# Antibody mutations against a lipoyl-binding domain

The target is a lipoyl-binding domain-containing protein from Burkholderiales.

Target sequence: MPSIPFTVTGRVIEVLVKPGDAVAAGDAVMTIESMKMEIPLEAEVAGTVAEVLVAAGQDIVEGQNAVVLE

Starting Fv, with heavy (HC) and light (LC) chains each numbered sequentially: VH: EVQLVESGPALVKPTQTLTLTCSFSGFSFDIGRVRLSWIRQPPGKALEWLALIRHGFDDDYITYSSSLKTRLTISKDTSKSQVVLTMTNMDPVDTATYYCARATYLYPTRRLAADLWGRGTLVTVSS VL: QPVLTQPPSASGTPGQRVTISCSGSSSLLGKRAVSWYQQVPGTAPKLLIYGNSRRPSGVPDRFSGSKSATSASLAISGLQSEDEADYYCAAFDFSGGLQLVFGGGTKLTVL

Folding the sequences together gives this model.
């Protein structure tokens, strides 16, 4: 089960995907605020979203999984 | 109906502060989802980005053009469905049409773009 | 300051295909999607292309876009007289704070 981990520590601003969505490599799956910066979290590989593990407003840490792909 | 409408003075004198209002309708300024931006265009010239605001969980997220940031302030009043830009120390070179634009992540690519523009308002700074 | 560069003008005849280029650094265009805006004289810009190649609803399929690491291209096939407008490429840059970077614009003349 491939997953998309957070690349920074911060807070989730907006979740851009839901279970069943197709994503391509480079697509943003959510946006994060880290140290007053807005940073898109992007898929590195194409896939179908199986699960979203976080919600908007949630604090997160680098390496934590954000999205599970099928 | 979804729209943005810019308003403000058509004429200002040099050194005065310009105040522009963007009134939005047909959508909510939801936390994290919508960004509003000011862009200007001097007559016959290119578009120039000025500022951006997004509604935040604690504080709003705000960015400014690096060359103009000491002169710009952007704020919002969500109860009035408005975003306000002030620009201090106006000069004749600031004569331009000022646009308000909405930016969102657009399906299916989930990439940011300015998907809605107001008609713009011309501000002339007297010489 | 990130920069996007466009030719100042382009031209074509009705029915032909025209391309408008947009160049930038790999640090901007290699990482960020390009959007294109059409501005008919006397009017506000409108979104023409987003996500490098996607058309919003209502934009004819004769408009298309593509991108590489340092350039983007807008193509207009079956050129029509109403396509005479200014065209701007743009990208959102997230480094140093979220900002919108515009190209200098290309004036398209339909002969």
């Amino acid at each position: 089960m491939p997953s998309i981990p957070f690349t920074v520590t911060g807070r989730v601003i907006e979740v851009l995907v839901k279970p069943g969505d197709a994503v391509a490599a480079g697509d943003a799956v959510m946006t994060i605020e880290s140290m007053k910066m807005e940073i898109p979290l992007e898929a590195e590989v194409a896939g179908t979203v199986a699960e979203v593990l976080v919600a908007a407003g949630q604090d997160i840490v680098e390496g934590q999984n954000a999205v599970v792909l099928e | 109906e979804v729209q943005l409408v810019e308003s403000g003075p058509a004429l200002v004198k040099p050194t005065q502060t310009l105040t522009l209002t963007c009134s939005f309708s047909g959508f909510s300024f939801d936390i994290g989802r919508v960004r509003l931006s000011w862009i200007r265009q001097p007559p016959g010239k290119a578009l120039e980005w000025l500022a951006l605001i997004r509604h935040g969980f604690d504080d709003d997220y705000i960015t400014y053009s690096s060359s103009l940031k000491t002169r710009l302030t952007i704020s919002k009043d969500t109860s009035k469905s408005q975003v306000v830009l002030t620009m201090t120390n106006m000069d004749p070179v600031d004569t331009a049409t000022y646009y308000c634009a909405r930016a969102t992540y657009l399906y299916p690519t989930r990439r940011l773009a300015a998907d809605l523009w107001g008609r713009g308002t011309l501000v002339t700074v007297s010489s | 300051q990130p920069v996007l560069t466009q030719p100042p003008s382009a031209s074509g005849t009705p029915g032909q295909r025209v391309t408008i280029s947009c160049s930038g650094s790999s640090s901007l265009l290699g990482k960020r999607a390009v959007s294109w805006y059409q501005q008919v004289p006397g009017t506000a810009p409108k979104l023409l292309i987003y996500g490098n190649s996607r058309r919003p609803s209502g934009v004819p399929d004769r408009f298309s876009g593509s991108k590489s690491a340092t350039s983007a291209s807008l193509a207009i096939s079956g050129l029509q007289s109403e396509d005479e407008a200014d065209y701007y490429c743009a990208a959102f840059d997230f480094s140093g704070g979220l900002q919108l970077v515009f190209g200098g614009g290309t004036k398209l003349t339909v002969l």

All structures and outcomes here come from computation, not from binding measurements.

## The light chain and the area around target Glu38

Q: What does LC p.Arg54Tyr do in CDR-L2?

A: Predicted binding is essentially unchanged. Neither side chain makes steady contact with the target. The starting design remains the incumbent, the best so far, on which each step builds until a gain replaces it.

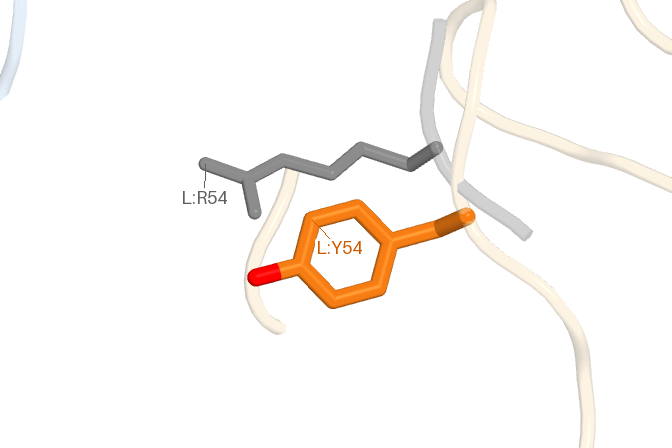
LC p.Arg54Tyr, with the old side chain gray and the new orange; target residues, otherwise blue, are too distant to appear. Only one of the repeated predictions is pictured each time, with dashes for its possible hydrogen bonds; the discussion ignores those that don't recur across predictions.

Q: How does HC p.Arg33Lys + LC p.Phe94Arg fare?

A: It underperforms in silico. HC Lys33 rests against target Glu14, as arginine does. LC Arg94 still meets target Pro40 but trades packing against Glu38 for a salt bridge and a backbone hydrogen bond. These contacts leave the loss unexplained.

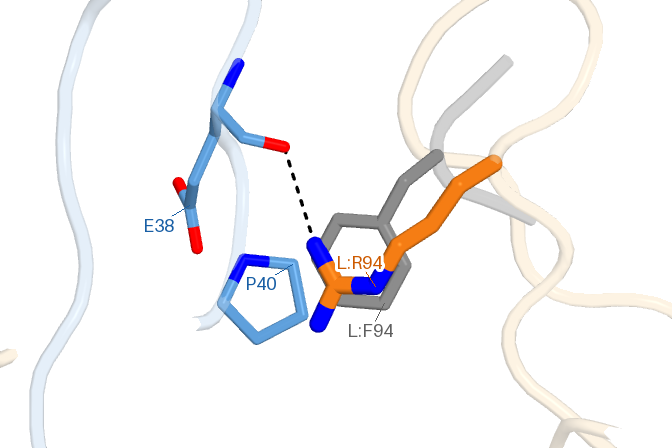
LC p.Phe94Arg beside target Glu38 and Pro40.

Q: What follows from HC p.Arg35Tyr in CDR-H1?

A: A large predicted loss. The salt bridge to target Glu38 gives way to a hydrogen bond and packing, and HC Arg54 loses its bridge to target Glu33. A bulky, neutral ring appears to suit this acidic patch poorly.

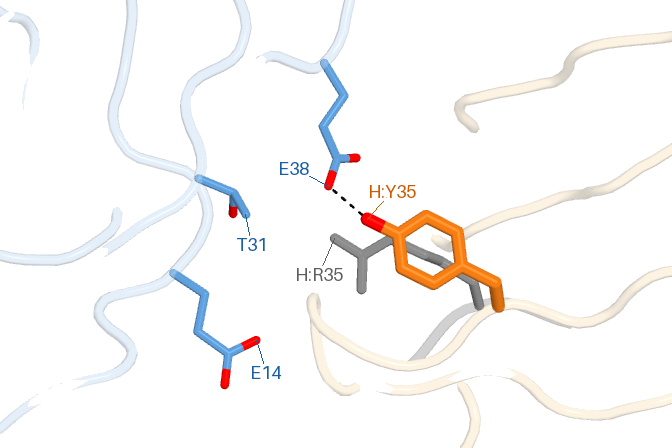
HC p.Arg35Tyr with target Glu14, Thr31 and Glu38.

## CDR-H3 and the target's loops

Q: What is the effect of HC p.Arg110Asp + LC p.Leu98Phe?

A: Predicted binding is far weaker. HC Arg110 pairs with target Asp21 and hydrogen-bonds to the backbone of Leu16 and Ala22. Aspartate loses these links and sits near target Asp27, where repulsion is likely. LC Phe98 loses a faint contact with target Glu38 and may also contribute.

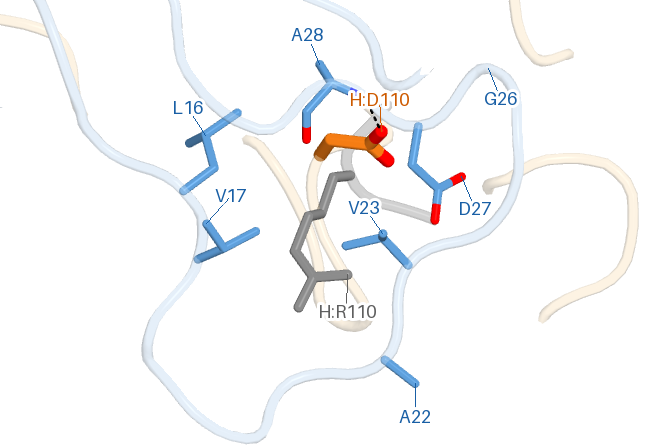
HC p.Arg110Asp among target Leu16, Ala22, Asp27 and Ala28.

Q: How does HC p.Leu36Ile + HC p.Thr109Pro compare with the incumbent?

A: It outperforms in silico and becomes the incumbent. HC residue 36 has no steady target contact either way, and HC Pro109, like threonine, only grazes target Asp27. Neighbouring HC Arg110, however, gains a salt bridge, a backbone hydrogen bond and packing with Asp27, while ceasing to pack against target Ala28. Proline may stiffen the loop usefully, though neither mutation is tested alone.

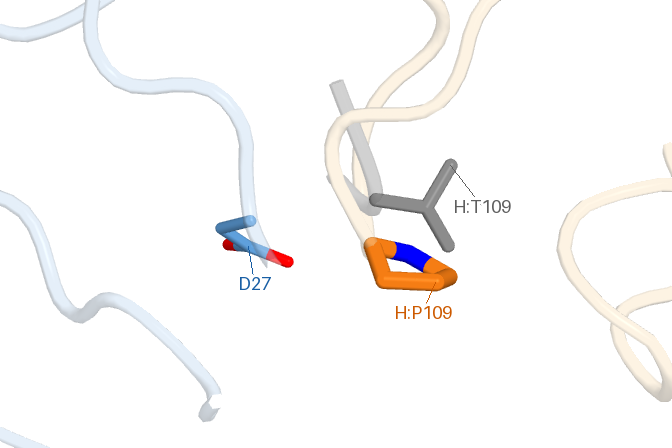
HC p.Thr109Pro beside target Asp27.

Q: What happens with HC p.Tyr105Leu + LC p.Arg32Ser?

A: The pair is predicted to impair binding severely. In the incumbent, HC Tyr105 lies against target Leu16, Ala28 and Thr31, and LC Arg32 forms a salt bridge with target Glu42. The mutant cannot be placed reliably, so its contacts are unknown; losing the ring, the charge or both could be responsible.

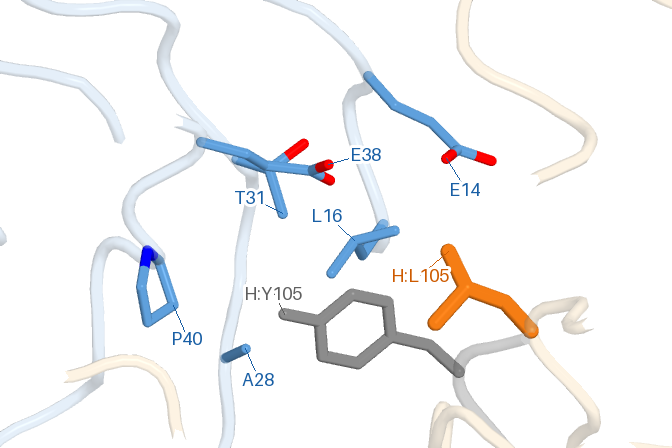
HC p.Tyr105Leu with target Leu16, Ala28 and Thr31.

## Around target Ile13, Glu14 and Glu38

Q: What does HC p.Phe57Tyr + LC p.Phe94Asn do?

A: This design is expected to be a weaker binder. In CDR-H2, HC Tyr57 keeps contact with target Ile13 and Gly57 and adds hydrogen bonds to their backbone. LC Asn94 only brushes target Glu38 and Pro40, where phenylalanine sits snugly. The lost packing may outweigh the new bonds.

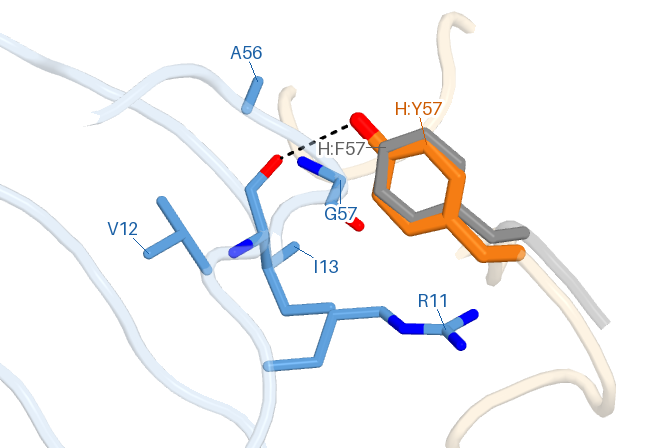
HC p.Phe57Tyr with target Arg11, Ile13 and Gly57.

Q: What comes of HC p.Arg33Phe + HC p.Tyr107Arg?

A: Predicted binding holds level, and the incumbent stays. HC Phe33 gives up a salt bridge to target Glu14 but lies against Ile13 and Glu14, while HC Arg35 picks up that glutamate. HC Arg107 replaces a marginal contact with a bridge to target Asp21, though near the like charge of Lys18. These changes may cancel out.

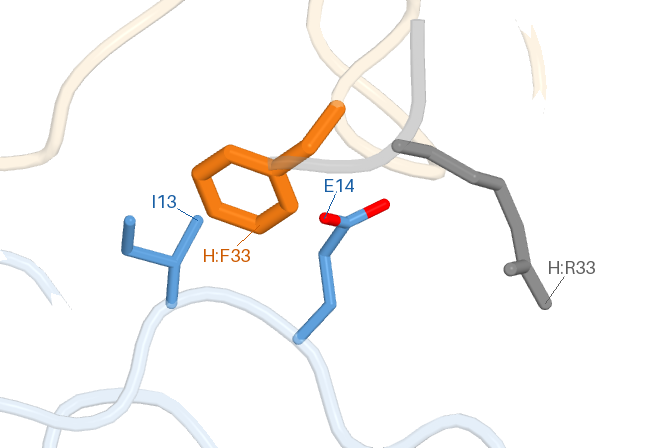
HC p.Arg33Phe beside target Ile13 and Glu14.

Q: How does HC p.Gly32His + HC p.Arg35Tyr fare?

A: It underperforms heavily in silico. HC His32 adds packing against target Ile13, but HC Tyr35 again forfeits the salt bridge to target Glu38. Tyrosine is the likelier cause, given its similar effect alone.

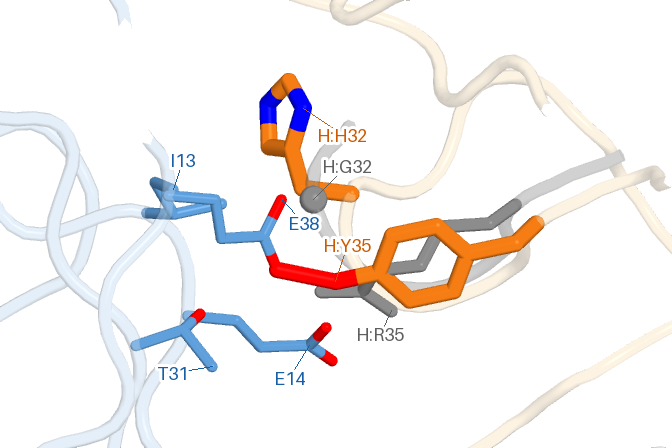
HC p.Gly32His + HC p.Arg35Tyr with target Ile13, Glu14 and Glu38.

Q: What results from HC p.Gly32Asn + HC p.Phe57Ile + HC p.Tyr105Arg + LC p.Arg32Tyr?

A: A large predicted loss, with no dependable model of the complex. The step removes two packing rings and the partner of target Glu42. Both steps that alter HC Tyr105 and LC Arg32 end this way, suggesting that at least one of them matters.

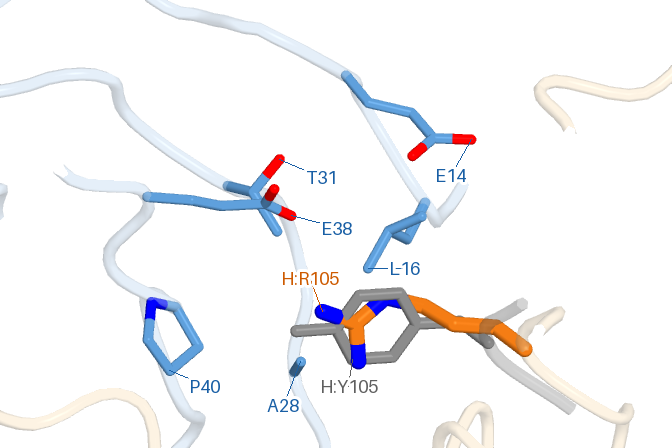
HC p.Tyr105Arg with target Leu16, Ala28 and Thr31.

Q: What does LC p.Leu98Ile do in CDR-L3?

A: It is predicted to impair binding. Isoleucine packs against target Glu38, which leucine only skims, but LC Phe94 loses its own contact there. The branched side chain may compete with the ring for that surface.

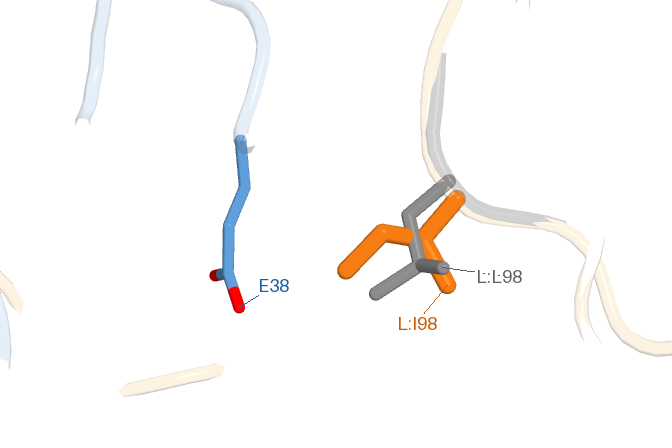
LC p.Leu98Ile beside target Glu38.

Q: What is the effect of HC p.Arg35Lys + HC p.Tyr61Phe?

A: Predicted binding is weaker. HC Lys35 preserves the salt bridge to target Glu38. HC Phe61 still lies against target Met37 and Glu38 but loses the hydrogen bond to the Glu38 backbone. The missing hydroxyl or lysine's more limited hydrogen bonding could explain the result.

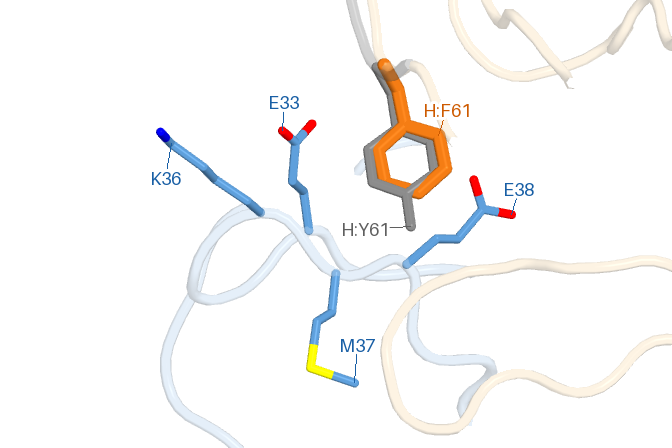
HC p.Tyr61Phe with target Glu33, Lys36, Met37 and Glu38.

Q: How does HC p.Gly32Ser + HC p.Arg33Ala + HC p.Tyr107Arg + LC p.Leu28Ile compare?

A: It roughly ties in silico and is not kept. HC Ala33 loses the salt bridge to target Glu14, but HC Arg35 and HC Arg54 each form one, perhaps compensating. The other mutated positions have little or no target contact before or after.

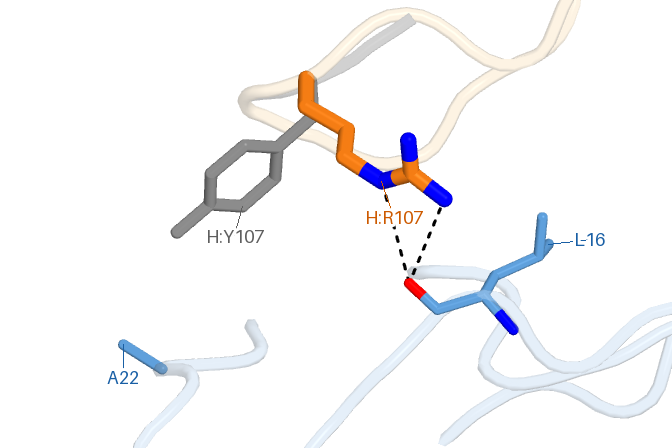
HC p.Tyr107Arg near target Leu16 and Ala22.

Q: What follows from HC p.Arg54Lys in CDR-H2?

A: No appreciable predicted change, so the incumbent stands. Lysine stays against target Ile13 and pairs with Glu14 instead of Glu33 and Glu38. The clustered glutamates seem to offer a positive charge alternative partners.

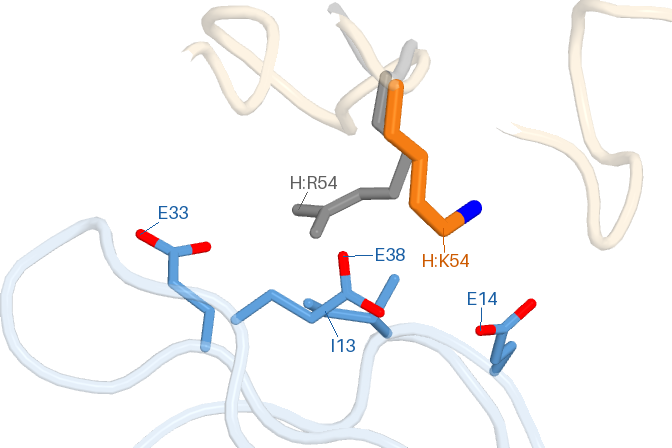
HC p.Arg54Lys with target Ile13, Glu14, Glu33 and Glu38.

## The margins of the interface

Q: What does HC p.Thr104Arg do in CDR-H3?

A: It brings a predicted gain and joins the incumbent. Neither residue touches the target steadily, and the only new contact is HC Tyr61 against target Lys36. The contacts offer little explanation, although extra positive charge may suit this acidic target at a distance.

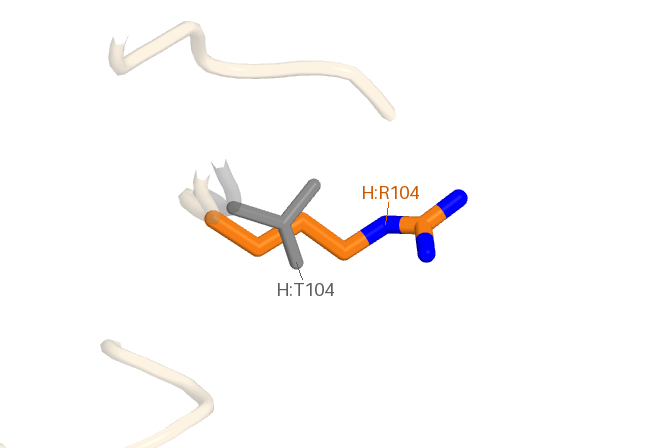
HC p.Thr104Arg, with no target residue near enough to draw.

Q: What happens with HC p.Ile31Glu + LC p.Ala33Ser + LC p.Arg54Tyr + LC p.Leu98Ile?

A: Predicted binding is stronger, and all four mutations are carried forward. Of the new residues, only LC Ile98 steadily contacts the target, at Glu38. HC Arg33, Arg35 and Arg54 each gain a salt bridge to target Glu14, as HC Arg54 leaves target Ile13 and Glu33. This rearrangement may underlie the gain, but no single mutation can be credited: alone, LC p.Arg54Tyr is neutral and LC p.Leu98Ile is a predicted loss.

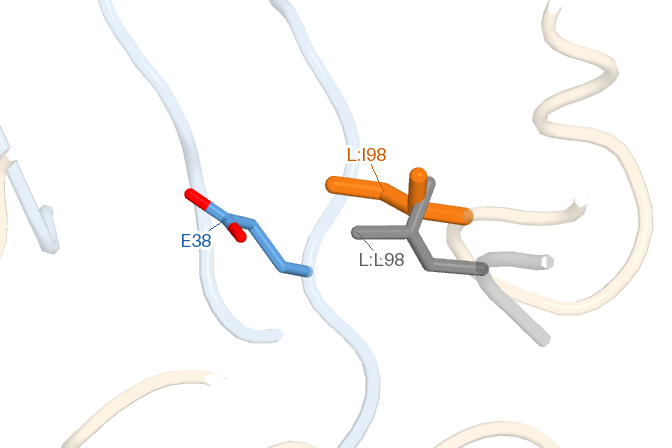
LC p.Leu98Ile with target Glu38.

## The target loop from Ala25 to Asp27

Q: How does HC p.Gly32Asp + HC p.Arg111Tyr fare?

A: The design is expected to be a much weaker binder. HC Arg111 hydrogen-bonds to the backbone of target Ala25 and Gly26 and pairs with Asp27, whereas tyrosine merely grazes Asp27. Losing that network probably matters, though HC Asp32, without steady contact itself, also adds negative charge against an acidic target.

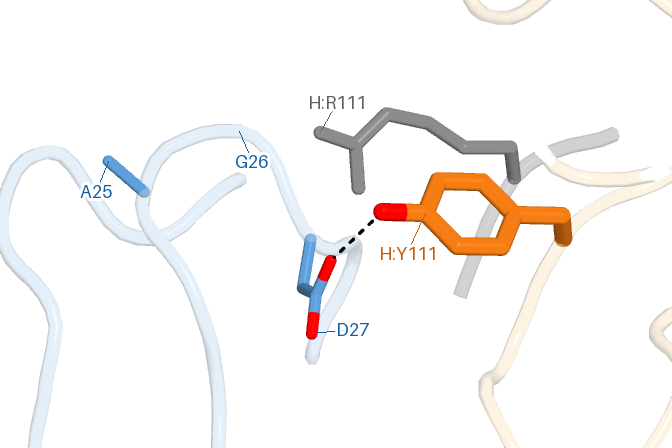
HC p.Arg111Tyr beside target Ala25, Gly26 and Asp27.

Q: What comes of HC p.Asp30Ser + HC p.Arg33Lys + HC p.Arg111Gln + LC p.Ile98Ala?

A: A predicted loss. HC Gln111 keeps the hydrogen bond to the backbone of target Gly26 but not the Asp27 salt bridge. HC Lys33 loses its bridge to target Glu14, LC Ala98 scarcely reaches target Glu38, and HC residue 30 still lacks steady contact. Several mutations may share the cost.

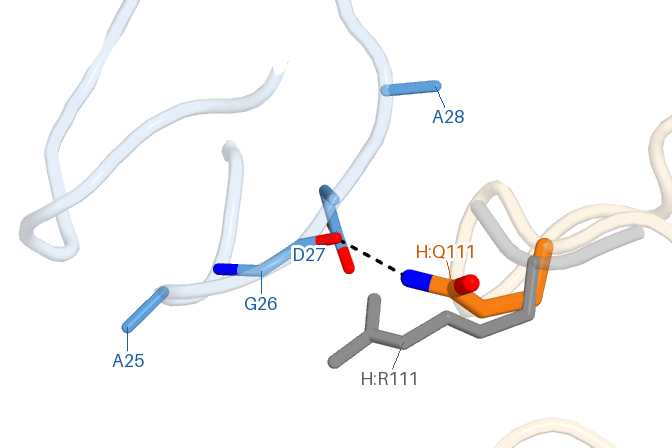
HC p.Arg111Gln with target Ala25, Gly26, Asp27 and Ala28.

## What the target wants from a binder

The best design carries HC p.Ile31Glu + HC p.Leu36Ile + HC p.Thr104Arg + HC p.Thr109Pro + LC p.Ala33Ser + LC p.Arg54Tyr + LC p.Leu98Ile. It far outperforms the starting design in silico, and its interface is modelled with confidence.

Its sequence: VH: EVQLVESGPALVKPTQTLTLTCSFSGFSFDEGRVRISWIRQPPGKALEWLALIRHGFDDDYITYSSSLKTRLTISKDTSKSQVVLTMTNMDPVDTATYYCARARYLYPPRRLAADLWGRGTLVTVSS VL: QPVLTQPPSASGTPGQRVTISCSGSSSLLGKRSVSWYQQVPGTAPKLLIYGNSYRPSGVPDRFSGSKSATSASLAISGLQSEDEADYYCAAFDFSGGIQLVFGGGTKLTVL

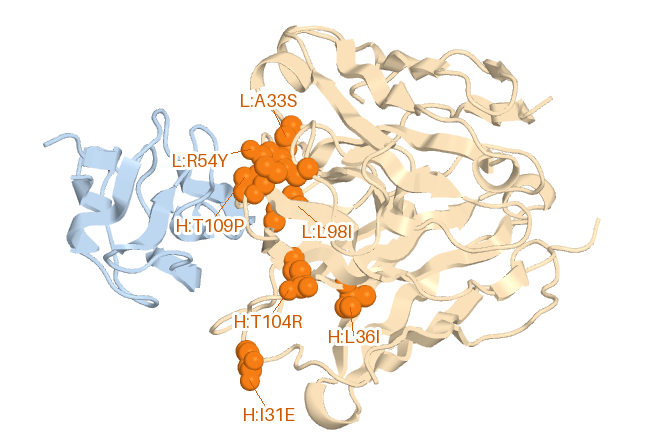
The final complex, with the target pale blue, the binder pale orange and side chains that differ from the start as orange spheres.

The predictions favor arginines facing the target's acidic patches. HC Arg35 bridges target Glu14 and Glu38, while HC Arg110 and Arg111 between them engage target Asp21, Asp27 and the nearby backbone, perhaps helped by HC Pro109. Further salt bridges join LC Arg32 to target Glu42 and HC Asp58 to target Arg11. HC position 54 accepts lysine, and HC position 33 tolerates phenylalanine or alanine in the combinations tried.

They also favor aromatic packing around these charges: HC Phe57 on target Ile13, HC Tyr61 on target Met37 and Glu38 with its hydroxyl retained, HC Tyr105 on target Leu16, Ala28 and Thr31, and LC Phe94 on target Pro40.

The clearest thing to avoid is tyrosine at HC position 35. Combined mutations also argue against an acid at HC 110, a neutral residue at HC 111, a polar residue at LC 94, and replacing HC Tyr105 and LC Arg32 together.